The binder covers a surface that is greasy in the middle and charged around the edge. On the target, D-alanine--D-alanine ligase A, a bacterial enzyme that makes a building block of the cell wall, one helix offers a stripe of leucine, isoleucine and alanine, bordered by acidic residues on one side and by histidine and arginine further along. A neighboring strand and loops add a methionine, a leucine and a phenylalanine. Everything described here, structures and outcomes alike, was computed by a structure prediction model rather than measured, and may not reflect real binding.

The target sequence is: MIEKAIEAREIEVAVLGNEDATASLPGEILTGNPFYDYEAKYLESSTKLVTPATLPEVQTRRLQEMALAAFRILEGEGMARVDFLLDRHSDAIYINELNSLPGFTEGSMFPLLWATSGLAYPALLDRLIELAIERHARRARLETRFRGGSGSDVSRRGGWPCRTG

The starting binder, a 63-residue minibinder, is: RRSLRALLARNPKKLSPEDVMEIVFYILFGPPEDPEDREILDELAEVLEEVRDEYRAARRRRR

A model of the two together, with the target as the first chain:
Amino acid sequence: MIEKAIEAREIEVAVLGNEDATASLPGEILTGNPFYDYEAKYLESSTKLVTPATLPEVQTRRLQEMALAAFRILEGEGMARVDFLLDRHSDAIYINELNSLPGFTEGSMFPLLWATSGLAYPALLDRLIELAIERHARRARLETRFRGGSGSDVSRRGGWPCRTG
Amino acid sequence: RRSLRALLARNPKKLSPEDVMEIVFYILFGPPEDPEDREILDELAEVLEEVRDEYRAARRRRR
């Protein structure tokens, strides 16, 4: 349905972190007007990246919350870009895709979203290096505990979560 | 398809940001099903620690 494709905004939110992941400000992908860009369509990509996306604060927070929830449910680590479709009429938000390997050149959406959110490219790279080091260290610890546990989850039973006792 | 061992053989101070990100992606998303891959992961993590130290030192020198 061509009208439905025109009636949605393409919004993207970046996620960065392991267990304590954070979300960027949303960004928007604007494509050229198909009606006037018929011939340009064969030669082009008139894609424009808008960071931050122009959105009410409530929608911004909602998109960020949905991105973090999706990242956690899919057991994401380190980074991801969550792509949304936002219905122009109803403001309904649909998750379109989660991309764990987004483009990472300085002109790519992922680093632009973080730059807009206050994390410039050099600092973003530093953070990703730290996250990779952290994931590696955690993976090594879990392997040691699993082998020592012999398939038993002793740590959960010995650690009463609300264990005010 | 570039060998991760070729990256390990290089001087960490001379790795490009693209090389560094390849290592980062492999550690974050690569499946370590082979015991040899686990040893490579340890070595790659050590390389990233050296890169981190070099980047921090470079920022302190830049004024």
């Amino acid at each position: 349905m061509i009208e439905k494709a025109i009636e949605a905004r393409e919004i993207e939110v970046a996620v960065l972190g392991n267990e304590d992941a954070t979300a960027s400000l949303p960004g928007e992908i604007l494509t050229g007007n198909p009606f006037y860009d018929y011939e340009a369509k064969y030669l082009e990509s008139s894609t424009k990246l808008v960071t931050p996306a122009t959105l009410p604060e409530v929608q911004t927070r909602r998109l960020q919350e949905m991105a973090l929830a999706a990242f956690r449910i899919l057991e994401g680590e380190g980074m991801a870009r969550v792509d949304f479709l936002l219905d122009r009429h109803s403001d309904a938000i649909y998750i379109n895709e989660l991309n764990s390997l987004p483009g990472f050149t300085e002109g790519s959406m992922f680093p632009l979203l973080w730059a807009t959110s206050g994390l410039a490219y050099p600092a973003l790279l530093d953070r990703l290096i730290e996250l990779a080091i952290e994931r590696h260290a955690r993976r090594a610890r879990l392997e040691t505990r699993f082998r020592g546990g012999s398939g038993s989850d002793v740590s959960r039973r010995g650690g009463w979560p609300c264990r005010t006792g | 398809r570039r060998s991760l061992r070729a990256l390990l053989a290089r001087n960490p101070k001379k790795l490009s940001p693209e090389d560094v990100m390849e290592i980062v992606f492999y550690i974050l998303f690569g499946p370590p099903e082979d015991p040899e891959d686990r040893e490579i992961l340890d070595e790659l993590a050590e390389v990233l620690e050296e890169v981190r130290d070099e980047y921090r030192a470079a920022r302190r020198r830049r004024r």

Two of the binder's helices make the interface. Helix 2 lays Val20, Met21, Val24, Phe25, Leu28 and Phe29 over the greasy surface, including target Leu125, Leu128, Ile129, Ala132 and Leu101. Helix 3 adds Leu48 and Tyr55, plus a row of arginines, Arg52, Arg56 and Arg59, facing target Glu130 and Asp126. Helix 1 makes no steady contact. Each candidate below was compared with the parent sequence, the best design so far, and replaced it only if predicted to be better.

The first candidate carried Arg52Glu, in helix 3. The substitution is predicted to be damaging, so the parent sequence stayed as it was. Arg52 had packed on target Glu130 and formed a salt bridge with it. Glu52 put a negative charge close to that same acid, and the likely reason for the loss is that attraction became repulsion.

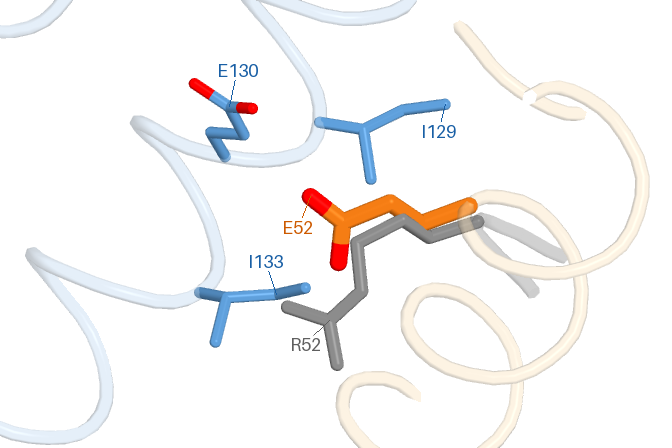
Close-up of Arg52Glu with target Ile129, Glu130 and Ile133; the old side chain is gray, the new one orange and the target's residues blue. These views use one predicted model apiece and draw its polar contacts as dashes; some don't hold up in repeat predictions, and the text doesn't count them.

Next came Ile27Leu/Phe29Val/Glu49Tyr, two substitutions in helix 2 and one in helix 3. Predicted binding was essentially unchanged, and the parent was kept. Leu27 still packed on target Ala132 and also reached His136, while Tyr49 stayed on Ile133. Val29 kept only Leu101 of the four target residues Phe29 had touched. Perhaps the small gains and losses offset one another.

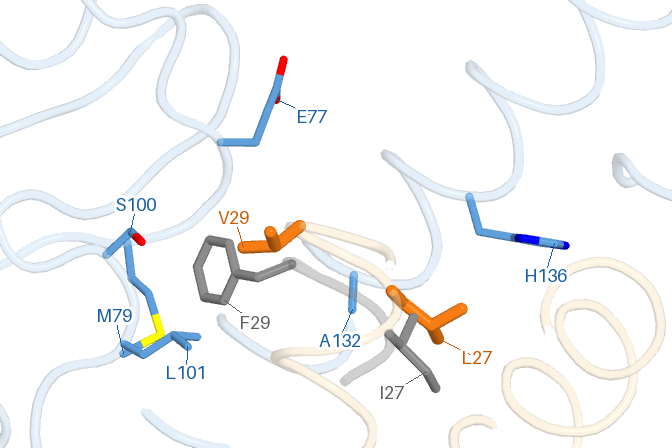
Close-up of Ile27Leu and Phe29Val with target Glu77, Met79, Ser100, Leu101, Ala132 and His136.

Phe25Met/Arg56Glu/Arg59Tyr followed. This candidate strongly underperformed the parent in silico and was dropped. Met25 held the same target contacts as Phe25, Met79 and Leu101. In helix 3, however, the salt bridges from Arg56 to target Glu130 and from Arg59 to Asp126 vanished, and the unchanged Arg52 lost its own bridge to Glu130. Lost positive charge beside an acidic patch is a plausible cause, though the three substitutions cannot be separated.

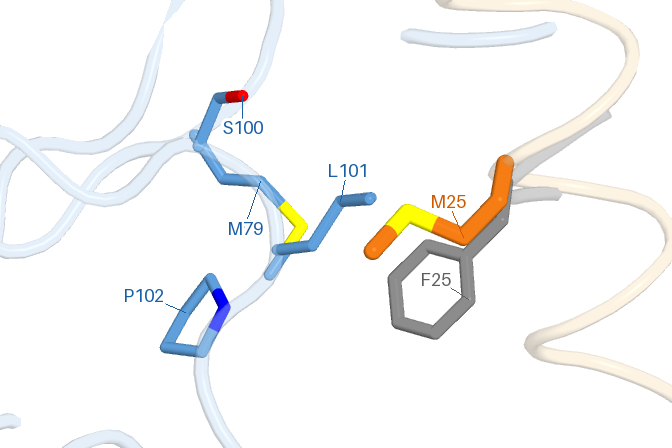
Close-up of Phe25Met with target Met79, Ser100, Leu101 and Pro102.

Another candidate combined Leu28Asp/Ala45Gln/Val51Tyr. Predicted binding was greatly reduced, and the parent remained. Leu28 had packed on target Gly78, Ala132 and Arg135, and Ala45 on His136, while Val51 had only grazed Ile129. The model did not settle on a reliable placement for the new version, so its contacts cannot be read. A charged side chain at a largely greasy position may have contributed.

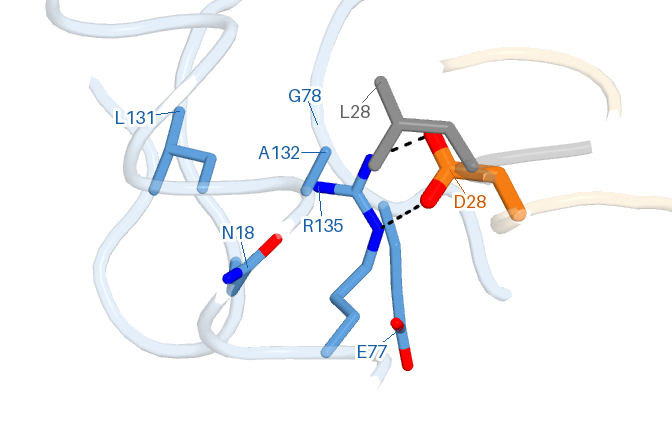
Close-up of Leu28Asp with target Asn18, Glu77, Gly78, Leu131, Ala132 and Arg135.

Met21Trp/Leu28Glu/Arg59Lys was then compared with the same parent. It is expected to be a much weaker binder and was not carried forward. Met21 had packed on target Phe104, Leu125 and Leu128, and Arg59 had bridged Asp126. Again the modelled pose was too uncertain to interpret. Glu28, like Asp28 before it, placed a charge where Leu28 had been greasy, but the blame cannot be assigned to it alone.

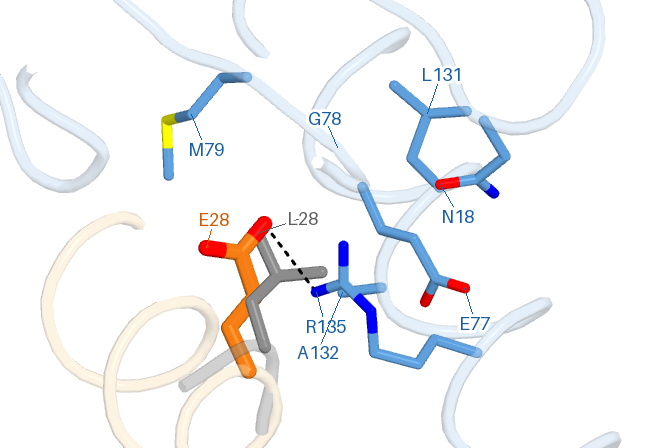
Close-up of Leu28Glu with target Asn18, Glu77, Gly78, Met79, Leu131, Ala132 and Arg135.

Three helix 3 positions changed together in Glu49Lys/Tyr55Phe/Arg56Gln. The modelled interface deteriorated badly, and the parent stood. Lys49 still packed on target Ile133, and Phe55 on Leu125 and Ile129. Gln56 made no steady contact, where Arg56 had bridged Glu130. Loss of that charge pairing probably hurt, although the other two substitutions may have added to it.

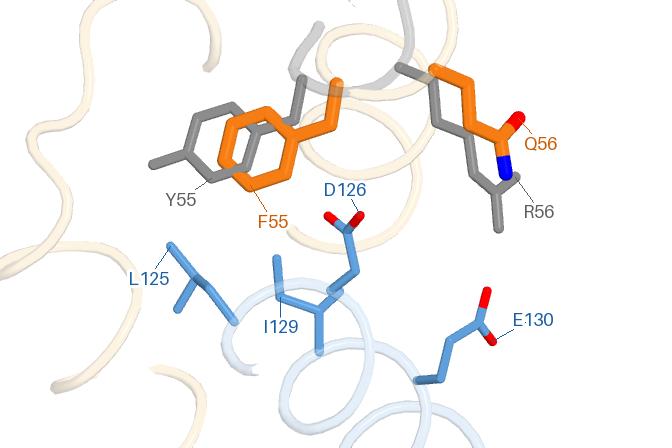
Close-up of Tyr55Phe and Arg56Gln with target Leu125, Asp126, Ile129 and Glu130.

One of those substitutions, Tyr55Phe, was also modelled alone. Predicted binding was reduced, so Tyr55 stayed. Phe55 packed on the same target residues, Leu125 and Ile129, so the contacts do not explain the loss. The only chemical difference is the missing hydroxyl, which hints that some polarity is useful here, near target Asp126.

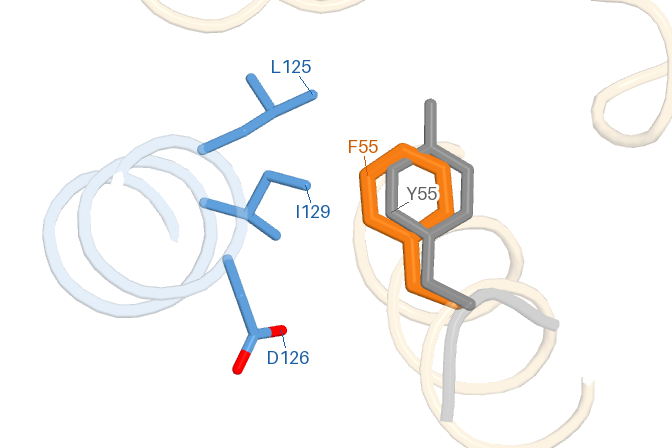
Close-up of Tyr55Phe with target Leu125, Asp126 and Ile129.

Pro17Leu/Val24Leu/Arg59Asn touched both interface helices. It fell far short of the parent in silico and was set aside. Leu17 gained target Tyr121 while keeping Leu125, but Leu24 lost Ala132 and Asn59 lost the salt bridge to Asp126. Arg56 picked up a bridge to Asp126, yet Val20 and Met21 gave up greasy contacts. The bulkier Leu24 may have disturbed the packing, but this set does not isolate it.

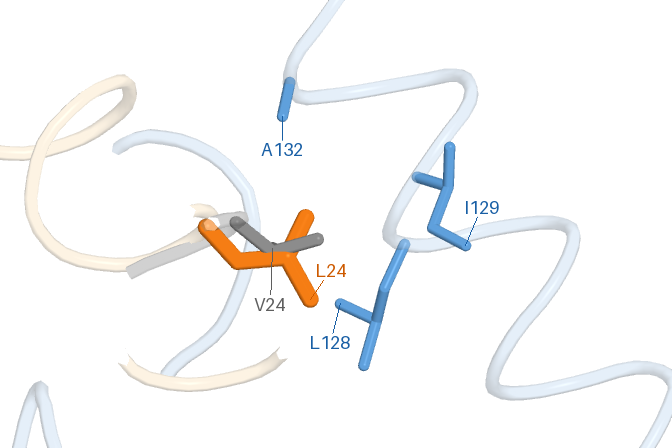
Close-up of Val24Leu with target Leu128, Ile129 and Ala132.

In helix 2, Val24Leu returned alongside two neighbors as Val24Leu/Leu28Trp/Phe29Lys. The combination is predicted to be severely damaging, and the parent was retained. Trp28 gained many contacts, including target Met79, Leu128 and Leu131, and its side chain hydrogen-bonded to the backbone of Glu77. Lys29, however, lost all of Phe29's contacts, and Arg52 lost its bridge to Glu130. More contact at one position evidently did not secure a better prediction overall.

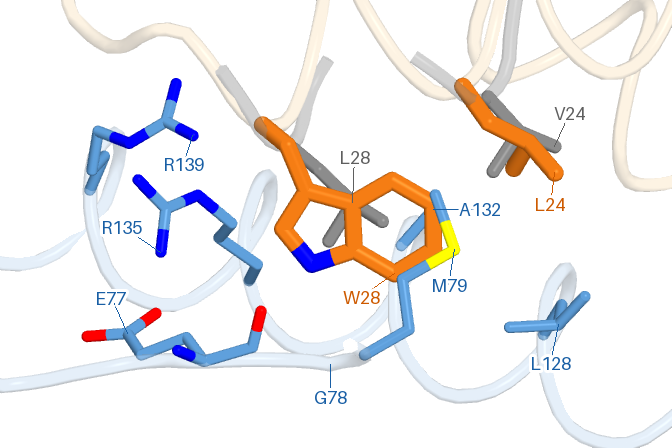
Close-up of Leu28Trp and Val24Leu with target Glu77, Gly78, Met79, Leu128, Ala132, Arg135 and Arg139.

Phe29His was modelled by itself, at the end of helix 2. It is predicted to be advantageous, and the design carrying His29 became the new parent sequence. Phe29 had packed on target Glu77, Met79, Ser100 and Leu101, whereas His29 kept only Ser100. Fewer contacts accompanied a better prediction, and the contacts do not show why.

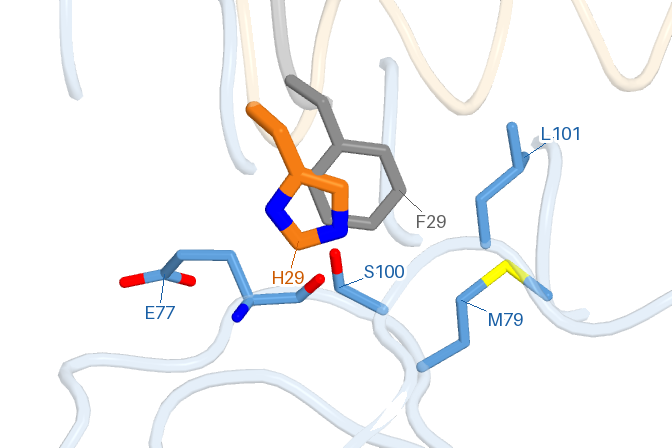
Close-up of Phe29His with target Glu77, Met79, Ser100 and Leu101.

On the His29 parent, the next candidate was Met21Val/Leu28Ala/Glu49Asp. Predicted binding dropped sharply, and the parent was unchanged. Val21 kept target Met79 and Phe104 but lost Leu125 and Leu128. Ala28 lost Leu28's packing on Gly78, Ala132 and Arg135, and Asp49 only grazed Ile133. All three side chains are smaller, so lost packing is a reasonable explanation, with no single culprit identified.

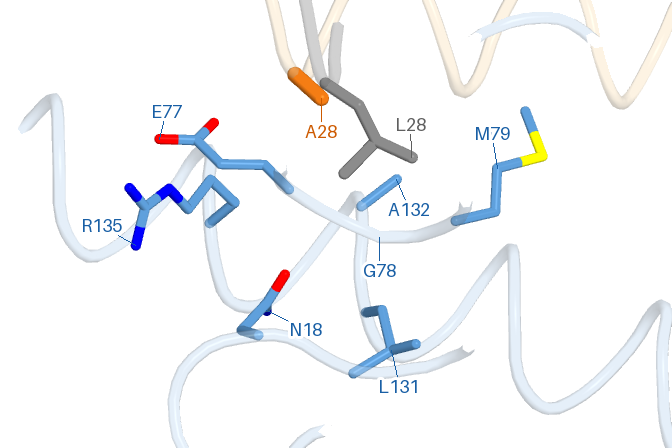
Close-up of Leu28Ala with target Asn18, Glu77, Gly78, Met79, Leu131, Ala132 and Arg135.

Arg1Gly, at the start of the chain, was a single substitution. It is predicted to be tolerated, with no clear change, and was not adopted. Neither Arg1 nor Gly1 made steady contact with the target, which fits the neutral result.

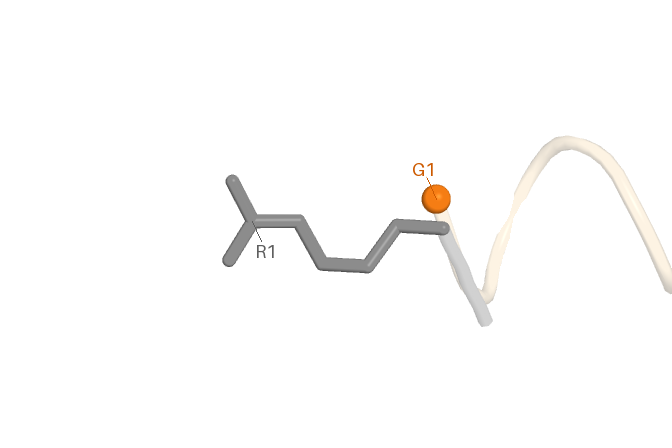
Close-up of Arg1Gly, with no target residue near enough to be drawn.

Leu8Ala/Gly30Ala/Tyr55Arg spanned helix 1, the loop after helix 2, and helix 3. The candidate outperformed its parent in silico and took its place. Position 8 made no steady contact before or after. Ala30 gained a backbone hydrogen bond to target Arg139. Arg55 kept Leu125, gave up Ile129, and gained a salt bridge with Asp126 and a side-chain hydrogen bond to the backbone of Pro122. The new charge pairing is a likely contributor, though the gain belongs to the set.

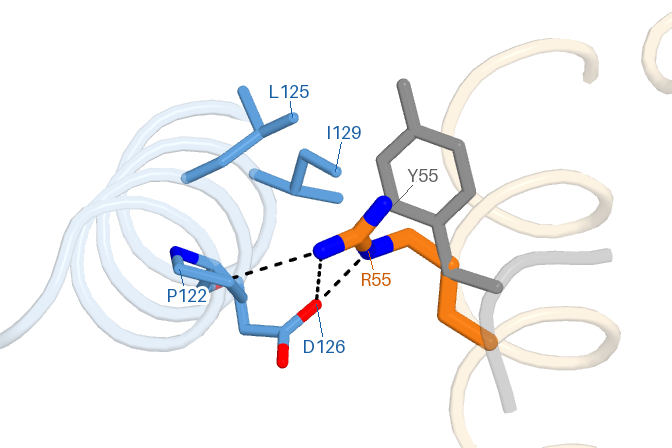
Close-up of Tyr55Arg with target Pro122, Leu125, Asp126 and Ile129.

Against this Arg55 parent came Glu18Met/Ile27Val/Glu49Val. Predicted binding was about the same, and the parent was kept. Met18 only grazed target Phe104 and Tyr121. Val27 held Ile27's packing on Ala132 and its backbone hydrogen bond to Arg139, and Val49 still packed on Ile133. Similar greasy contact at positions 27 and 49 may account for the flat result.

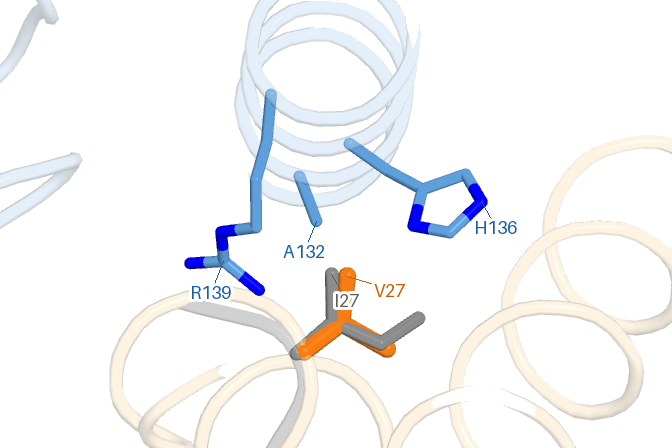
Close-up of Ile27Val with target Ala132, His136 and Arg139.

Glu49Asp/Val51Ser/Arg59Tyr altered helix 3 only. It is expected to be a far weaker binder, and the parent held its place. Asp49 only grazed target Ile133, Ser51 made no steady contact, and Tyr59 lost the salt bridge to Asp126. Arg55 also lost its hydrogen bond to the backbone of Pro122. The missing charge at position 59 is one plausible cause among several.

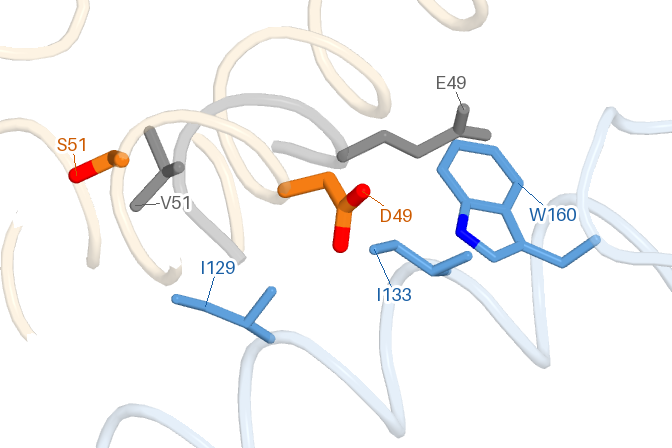
Close-up of Glu49Asp and Val51Ser with target Ile129, Ile133 and Trp160.

Arg1Gly came back in Arg1Gly/Leu4Met/Met21Val. The modelled interface improved, and this candidate became the parent sequence. Positions 1 and 4 made no steady contact either way. Val21 kept target Met79 and Phe104 but lost Leu125 and Leu128, while nearby Pro17 gained Phe104, Tyr121 and Leu125. That shift in packing may have compensated, but the benefit cannot be pinned on one substitution.

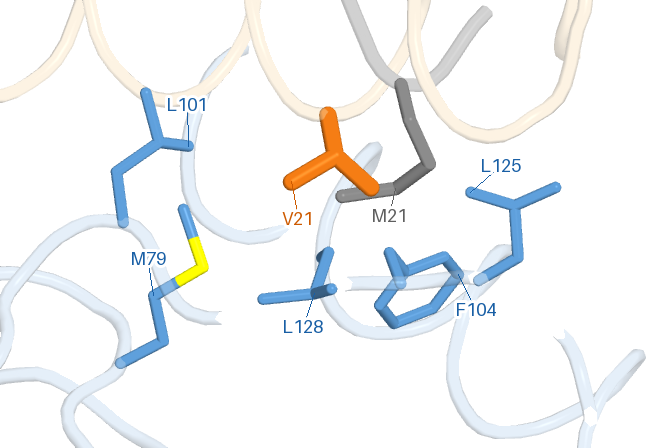
Close-up of Met21Val with target Met79, Leu101, Phe104, Leu125 and Leu128.

With no further candidates, that last parent is the overall best, and it is predicted to bind far better than the starting design. It carries Arg1Gly, Leu4Met, Leu8Ala, Met21Val, Phe29His, Gly30Ala and Tyr55Arg.

The final binder is: GRSMRALAARNPKKLSPEDVVEIVFYILHAPPEDPEDREILDELAEVLEEVRDERRAARRRRR

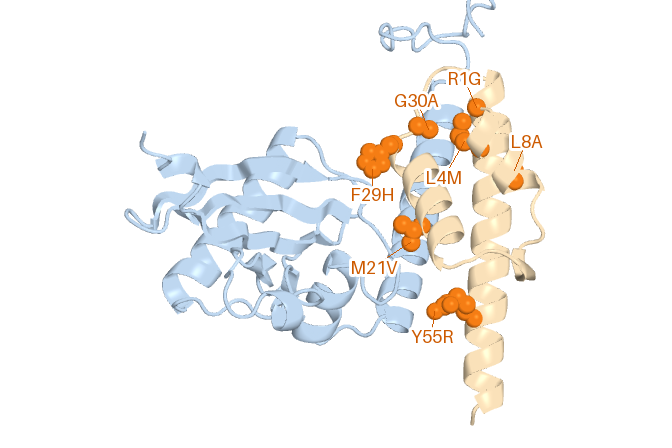
The whole final complex, with the target pale blue, the binder pale orange, and the side chains that differ from the start shown as orange spheres.

What the predictions favor on this target is a greasy helix 2 beside a positively charged helix 3. In helix 2, positions 20, 21, 24, 25, 27 and 28 carry the greasy contact. Position 27 accepted isoleucine, leucine or valine within neutral sets. Leucine is the safest choice at 28: aspartate, glutamate, alanine and tryptophan all appeared in sets that did much worse, though none was isolated. Valine at 24 deserves similar caution, since both sets with leucine there fell sharply. Valine at 21 appeared in one poor set and one improved set, so its effect depends on its company or remains hidden by it. Histidine at 29 has the clearest support, having helped alone.

In helix 3, the predictions favor arginine at 52, 55, 56 and 59, facing target Glu130 and Asp126. Reversing the charge at 52 was damaging by itself; losses at 56 and 59 always came with other substitutions. At 55, removing tyrosine's hydroxyl hurt, while arginine arrived in an improved set. Position 49 tolerated tyrosine or valine in neutral sets, but both sets with the shorter aspartate did badly. The things to avoid are acids facing the target's acidic patch, charges at position 28, and the assumption that more contacts mean a stronger predicted binder.